# Shaping a minibinder against ComJ, side chain by side chain

How can a helical binder grip a surface where oily and polar groups lie side by side? This site on competence protein J (ComJ) from Luteibacter consists largely of loops, which mix aromatic and aliphatic side chains with acidic residues and exposed backbone. A binder has to cover the nonpolar groups while offering partners to any polar groups it shields from water.

The target sequence, which may be one domain of the protein: MREIFSIDVSHRQLAVFSPDLENPFNVWTDEAFRVGYSWRPESCSFASDEDGAHQVDVIVDDAFPEPAQDAVRSIEVLLDISSIAELEVASISESRVLPLRAGRYRVRSEYIPAATVALPRFVLALAPLLKPAH

The starting minibinder, 88 residues long: SELLKRFRKAVDMAQYLKYEFEAMLEDPDPPSPETRDILIEWFFKLQGYFRRWADEIPDADPEDRPEILRLKEEVLDLFDEIEEILRQ

Every structure and every effect on binding described here is computed rather than measured. Each step alters the parent, meaning the best design so far, and is compared with it.

## Step 1: S to G at position 32

What happens when the binder's loop residue S32 becomes glycine?

Prediction: The change is expected to be damaging. In the parent, S32 hydrogen bonds to target D30 through both backbone and side chain, whereas the glycine variant cannot be placed reliably on ComJ. Losing the hydroxyl and loosening the loop may both contribute.

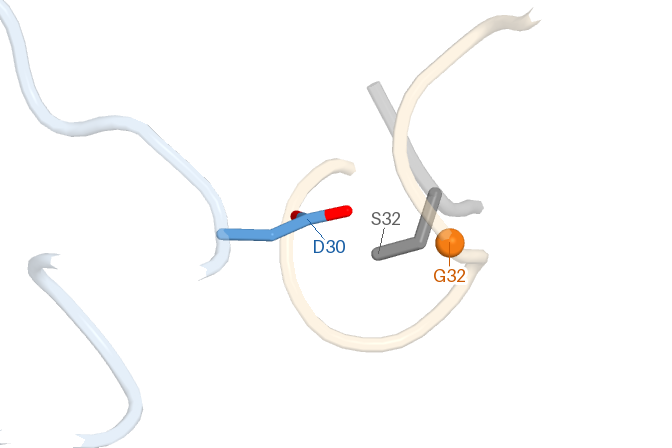
S to G at binder position 32, with the old side chain in gray, the new residue in orange and target D30 in blue. Each close-up shows one of several predicted models, with close polar atoms joined by dashes; only those that persist from model to model count as bonds in the text.

## Step 2: W to L at position 42

How does the binder fare with leucine replacing W42 in its second helix?

Prediction: Leucine is predicted to be damaging. W42 lies against target H11, W28 and F33, and its backbone hydrogen bonds to H11. No dependable bound arrangement emerges with leucine, which is hydrophobic but probably too small to span these rings.

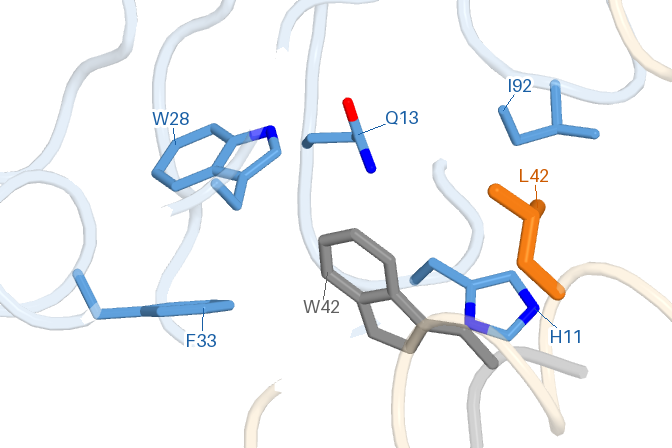
W to L at binder position 42, with target H11, Q13, W28, F33 and I92.

## Step 3: S to D at position 32

What does aspartate do in place of the binder's loop serine?

Prediction: The modelled effect is damaging. The variant's position on the target is uncertain, so the fate of the serine's hydrogen bonds is unknown. Aspartate lacks the donating hydroxyl, and its negative charge would plausibly repel target D30.

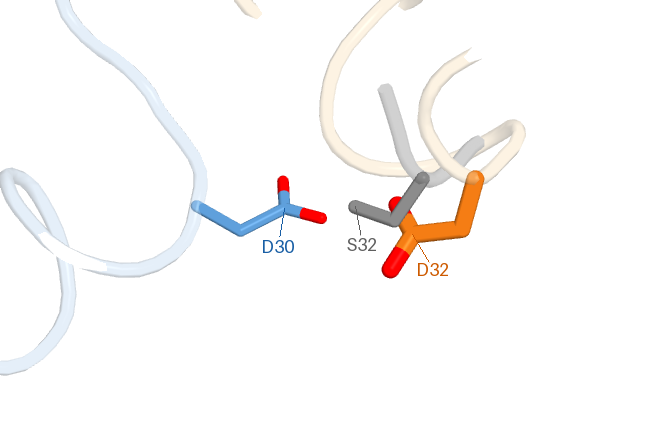
S to D at binder position 32, laid onto the parent's pose beside target D30.

## Step 4: W to V at position 42

What if W42 in the binder's second helix becomes valine?

Prediction: Valine is expected to be damaging, and it leaves the complex poorly defined. Taken with leucine, this suggests that target H11, W28 and F33 favor a broad aromatic surface over a small aliphatic one.

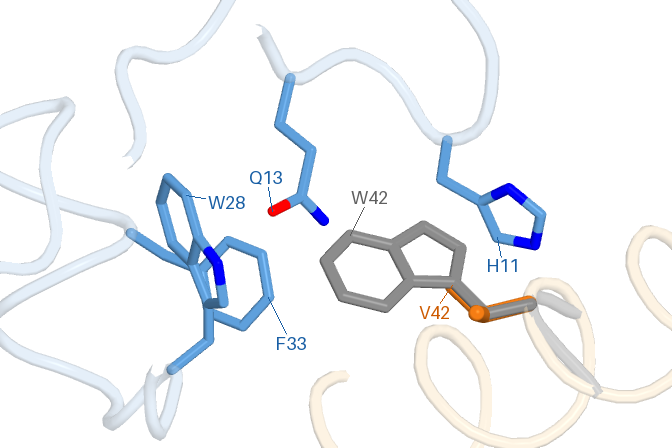
V replacing W at binder position 42, overlaid on the parent's pose with target H11, Q13, W28 and F33.

## Step 5: I to V at position 38

What follows from shortening I38, also in the second helix, to valine?

Prediction: This is predicted to be damaging. Binder I38 rests against target F33, while the valine variant has no trustworthy placement. The extra carbon of isoleucine may be needed to reach the ring. The starting design remains the parent.

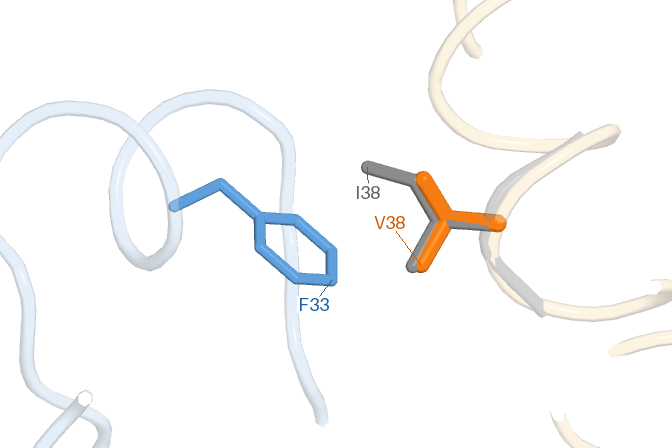
I to V at binder position 38, laid onto the parent's pose next to target F33.

## Step 6: K to E at position 45

How does the design respond when K45 in the second helix becomes glutamate, reversing its charge?

Prediction: The reversal is predicted to be advantageous, and E45 is carried forward. K45 forms a salt bridge with target D51, whereas E45 hydrogen bonds to target H11 and sits near the like charge of D51. Binder M13 and Y16 gain contact with target F25, while hydrogen bonds are lost between Y16 and the target W28 backbone, and between the W42 backbone and H11. The new contacts may outweigh these costs, though charge alone would suggest the opposite outcome.

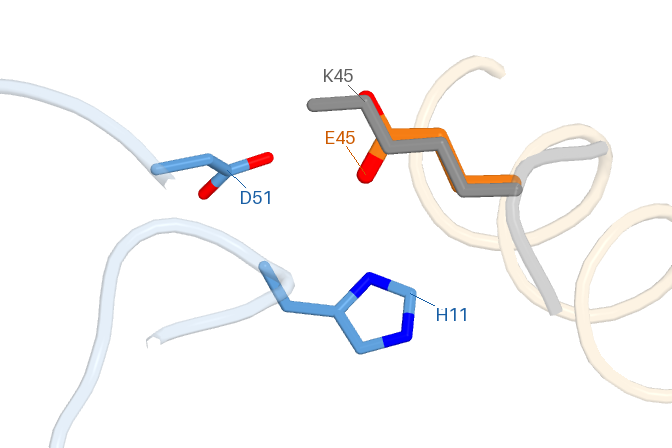
K to E at binder position 45, with target H11 and D51.

## Step 7: L to V at position 46

What comes of exchanging the neighboring binder residue, L46, for valine?

Prediction: The exchange is computed to be severely damaging. L46 only grazes target H11 and I92, yet the variant finds no convincing fit. Such light contacts do not explain the result, although valine's lower preference for helices could play a part.

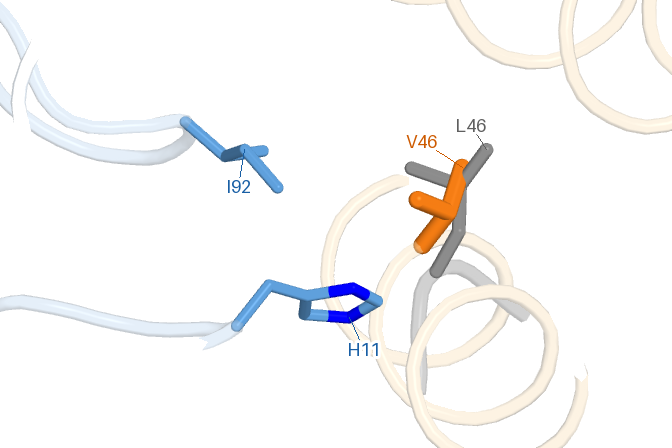
L to V at binder position 46, with target H11 and I92.

## Step 8: P to N at position 31

What happens with asparagine in place of the binder's loop residue P31?

Prediction: A strongly damaging effect is expected. P31 makes only glancing contact with target D30, but with asparagine the binding arrangement becomes uncertain. Proline restricts the backbone, so it may hold neighboring S32 in position for hydrogen bonding.

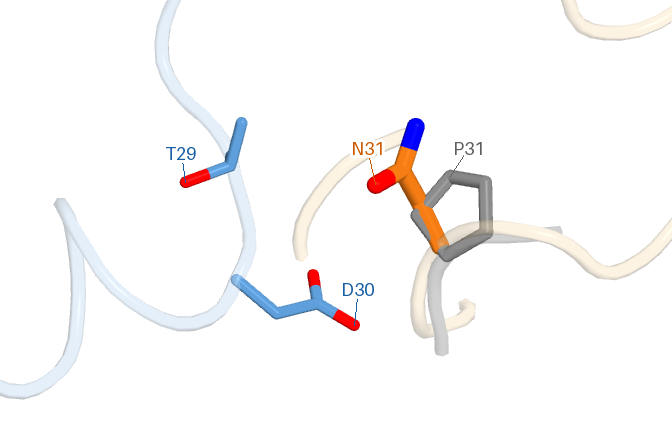
P to N at binder position 31, with target T29 and D30.

## Step 9: A to L at position 10 and P to E at position 31

How do leucine for A10 in the first helix and glutamate for P31 in the loop act together?

Prediction: The pair is predicted to be severely damaging. In the parent, A10 brushes target I92 and P31 brushes target D30; the variant yields no reliable complex. Leucine might crowd its surroundings, and glutamate might relax the loop or repel D30, but their effects cannot be separated.

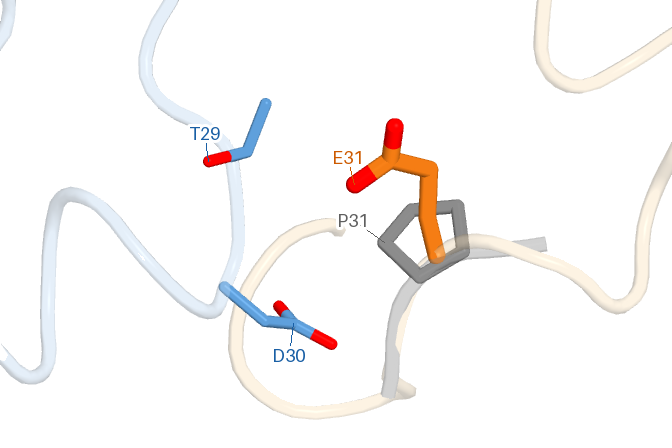
P to E at binder position 31, with target T29 and D30.

## Step 10: A to W at position 10 and S to Y at position 32

What if the binder takes tryptophan at A10 and tyrosine at S32?

Prediction: Together they are expected to be highly damaging, with the binder's placement left unresolved. Bulky rings replace a methyl group near target I92 and a small hydrogen bond donor at target D30. Crowding is plausible at either site, and neither change can be blamed alone.

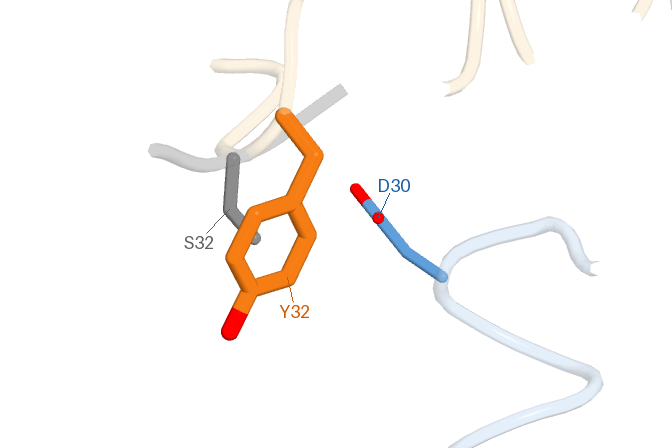
S to Y at binder position 32, with target D30.

## Step 11: E to S at position 45

How does a neutral serine compare with E45 in the binder's second helix?

Prediction: Serine is predicted to be damaging. It removes the like charge near target D51, but the hydrogen bond to target H11 dwindles to a faint contact. Binder Y16 leaves target F25 and regains its bond to the W28 backbone, while binder Y49 gains contact with H11. Reaching H11 may matter more here than relieving repulsion, and the parent keeps E45.

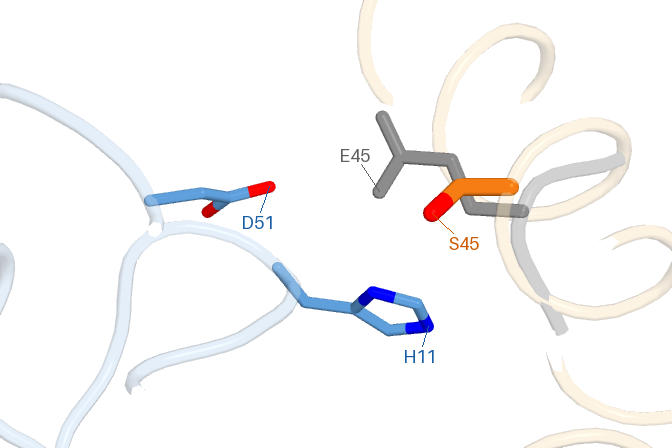
E to S at binder position 45, with target H11 and D51.

## Step 12: E to H at position 20

What does histidine do in place of E20 in the binder's first helix?

Prediction: Histidine is predicted to be strongly advantageous, and it joins E45 in the new parent. Like glutamate, it leans against target V27, but it also hydrogen bonds to the backbone of target W28. Its ring can both cover nonpolar surface and donate or accept a hydrogen bond, which may suit this stretch of loop.

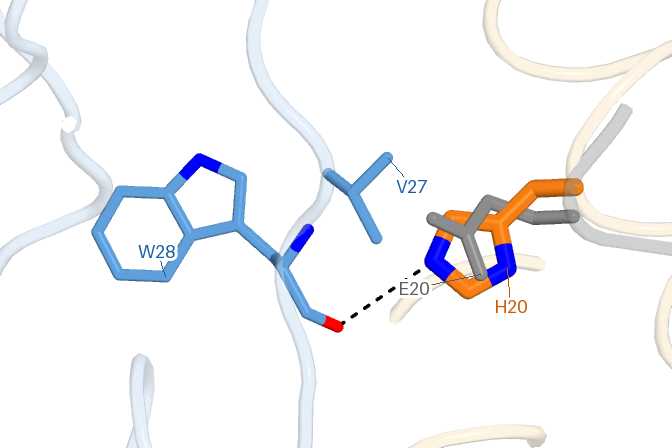
E to H at binder position 20, with target V27 and W28.

## Step 13: K to G at position 9 and Y to F at position 49

What results when K9 in the first helix becomes glycine and Y49 in the second becomes phenylalanine?

Prediction: The combination is modelled as severely damaging. K9 forms a salt bridge with target E88 and lies along I92, whereas glycine only skims target F25 and I92. F49 keeps the tyrosine's contact with target S10 but loses I92. A new hydrogen bond from binder K5 to target S95 apparently cannot compensate. Both changes reduce contact with I92, so either could contribute.

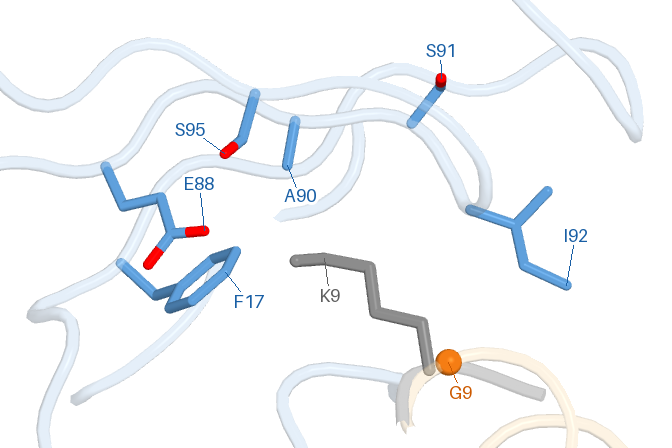
K to G at binder position 9, with target F17, E88, A90, S91, I92 and S95.

## Step 14: S to K at position 32

How does a positively charged lysine fare in place of the binder's loop serine?

Prediction: Lysine is expected to be damaging. The backbone hydrogen bond to target D30 survives, but the side chain simply rests against D30 without forming a salt bridge. Binder E45 also loses its hydrogen bond to target H11. A short, well-placed hydroxyl seems more useful here than an opposite charge.

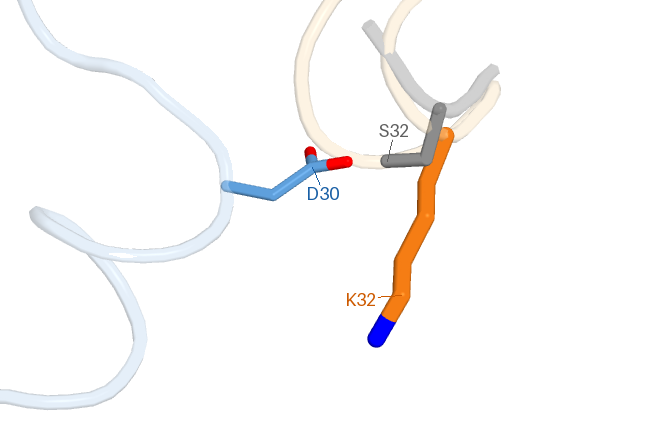
S to K at binder position 32, with target D30.

## Step 15: S to H at position 32 and E to Y at position 45

What happens with histidine for S32 in the loop and tyrosine for E45 in the second helix?

Prediction: The computed effect is highly damaging, and no clear binding mode emerges. The parent's residues hydrogen bond to target D30 and H11, respectively. Larger rings may be unable to reproduce that geometry, though the share of each change is unknown.

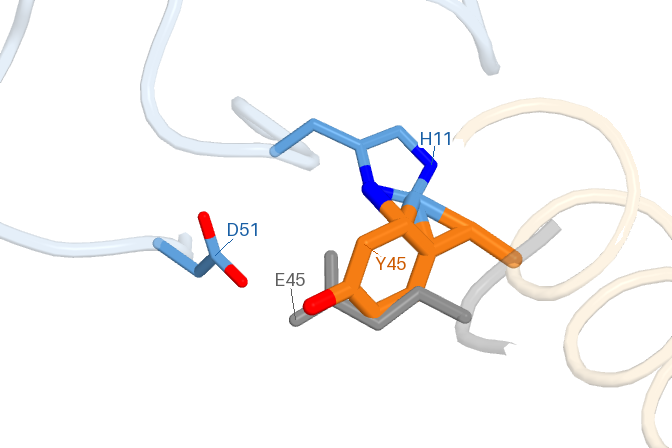
E to Y at binder position 45, with target H11 and D51.

## Step 16: K to D at position 9

What follows when K9 in the binder's first helix becomes aspartate?

Prediction: Aspartate is predicted to be severely damaging. It contacts target F25 but gives up the lysine's salt bridge to E88 and its packing against I92. Hydrogen bonds from the binder's D12 backbone to target N23, and from E45 to target H11, also disappear. Both lysine's length and its positive tip may matter.

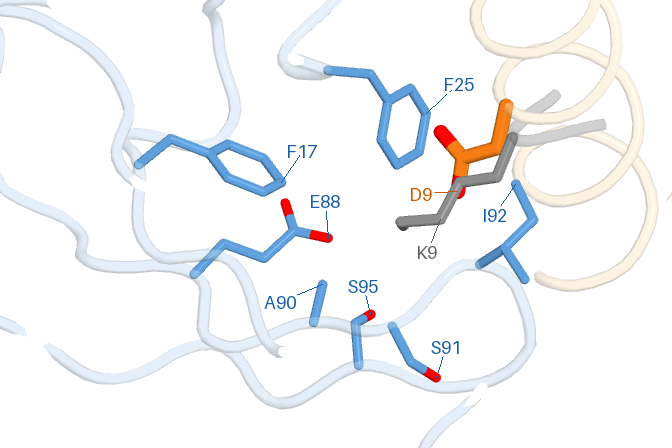
K to D at binder position 9, with target F17, F25, E88, A90, S91, I92 and S95.

## Step 17: D to S at position 12 and L to N at position 39

How does the binder respond to serine for D12 in the first helix and asparagine for L39 in the second?

Prediction: The pair is predicted to be strongly advantageous, and both changes are kept. D12 contacts target N23 and F25, bonding to N23 through its backbone. S12 nestles against N23, P24 and F25, and hydrogen bonds to N23 and the F25 backbone. L39 has no consistent target contact, and N39 only brushes target F33.

Elsewhere, binder K9 trades its E88 salt bridge for contact with target F25 and hydrogen bonds to the backbone of S91 and I92. Binder Y16 loses its contact with F25 and its bond to the target N26 backbone. The small serine may let the helix settle closer to the target loop, but neither change is tested alone.

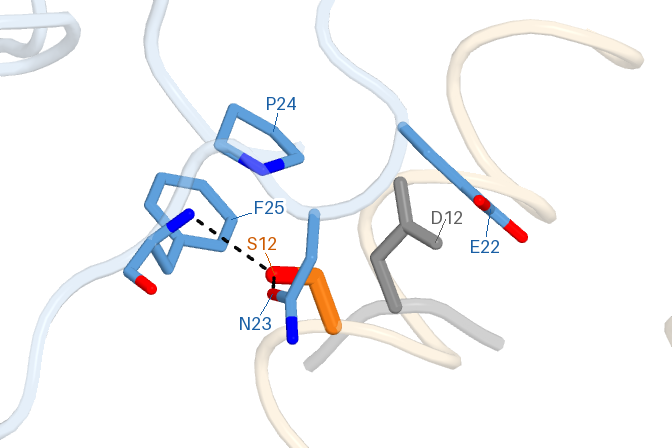
D to S at binder position 12, with target E22, N23, P24 and F25.

## The resulting design

The best design overall carries D to S at position 12, E to H at position 20, L to N at position 39 and K to E at position 45. Together these changes are predicted to be highly advantageous over the start, and the interface is modelled with confidence.

Its sequence: SELLKRFRKAVSMAQYLKYHFEAMLEDPDPPSPETRDINIEWFFELQGYFRRWADEIPDADPEDRPEILRLKEEVLDLFDEIEEILRQ

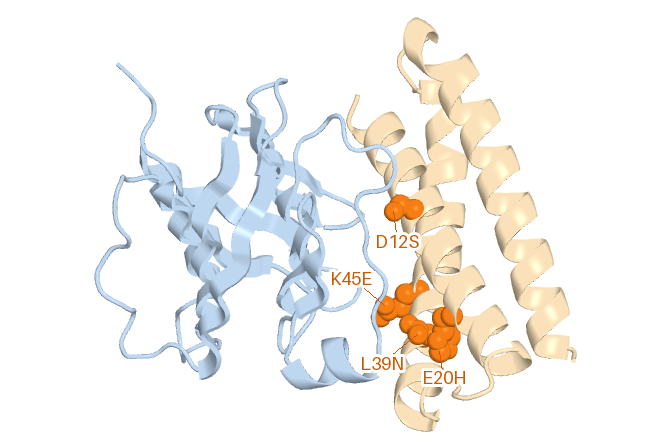
The whole final complex, with the target in pale blue, the binder in pale orange and the side chains that differ from the start as orange spheres.

## What does ComJ want from a binder?

Along the first helix, the predictions favor side chains that combine packing with hydrogen bonds to the target's backbone. A long lysine at position 9 covers target F25 and I92 and reaches the backbone of S91, I92 and E94, while its salt bridge appears dispensable. Binder S12, favored together with N39, fits against target N23 to F25. M13 and Y16 add contacts but are never varied. Histidine is strongly favored over glutamate at position 20, although it is not among the final model's main contacts, so its role is uncertain.

In the loop and second helix, the predictions favor proline at 31, serine at 32 for target D30, isoleucine at 38 for F33, tryptophan at 42 for H11, W28 and F33, and leucine at 46. Glutamate is preferred at 45 despite nearby target D51, though in the final model it lies against H11 without the hydrogen bond. Binder Y49 and W53 help cover target I92.

The predictions argue against shrinking the hydrophobic residues at 38, 42 and 46, shortening K9 or reversing its charge, and replacing P31 or S32. Bulk at position 10 is suspect, though it is tested only alongside other changes. Overall, they favor close fit and well-placed hydrogen bonds over simply pairing opposite charges.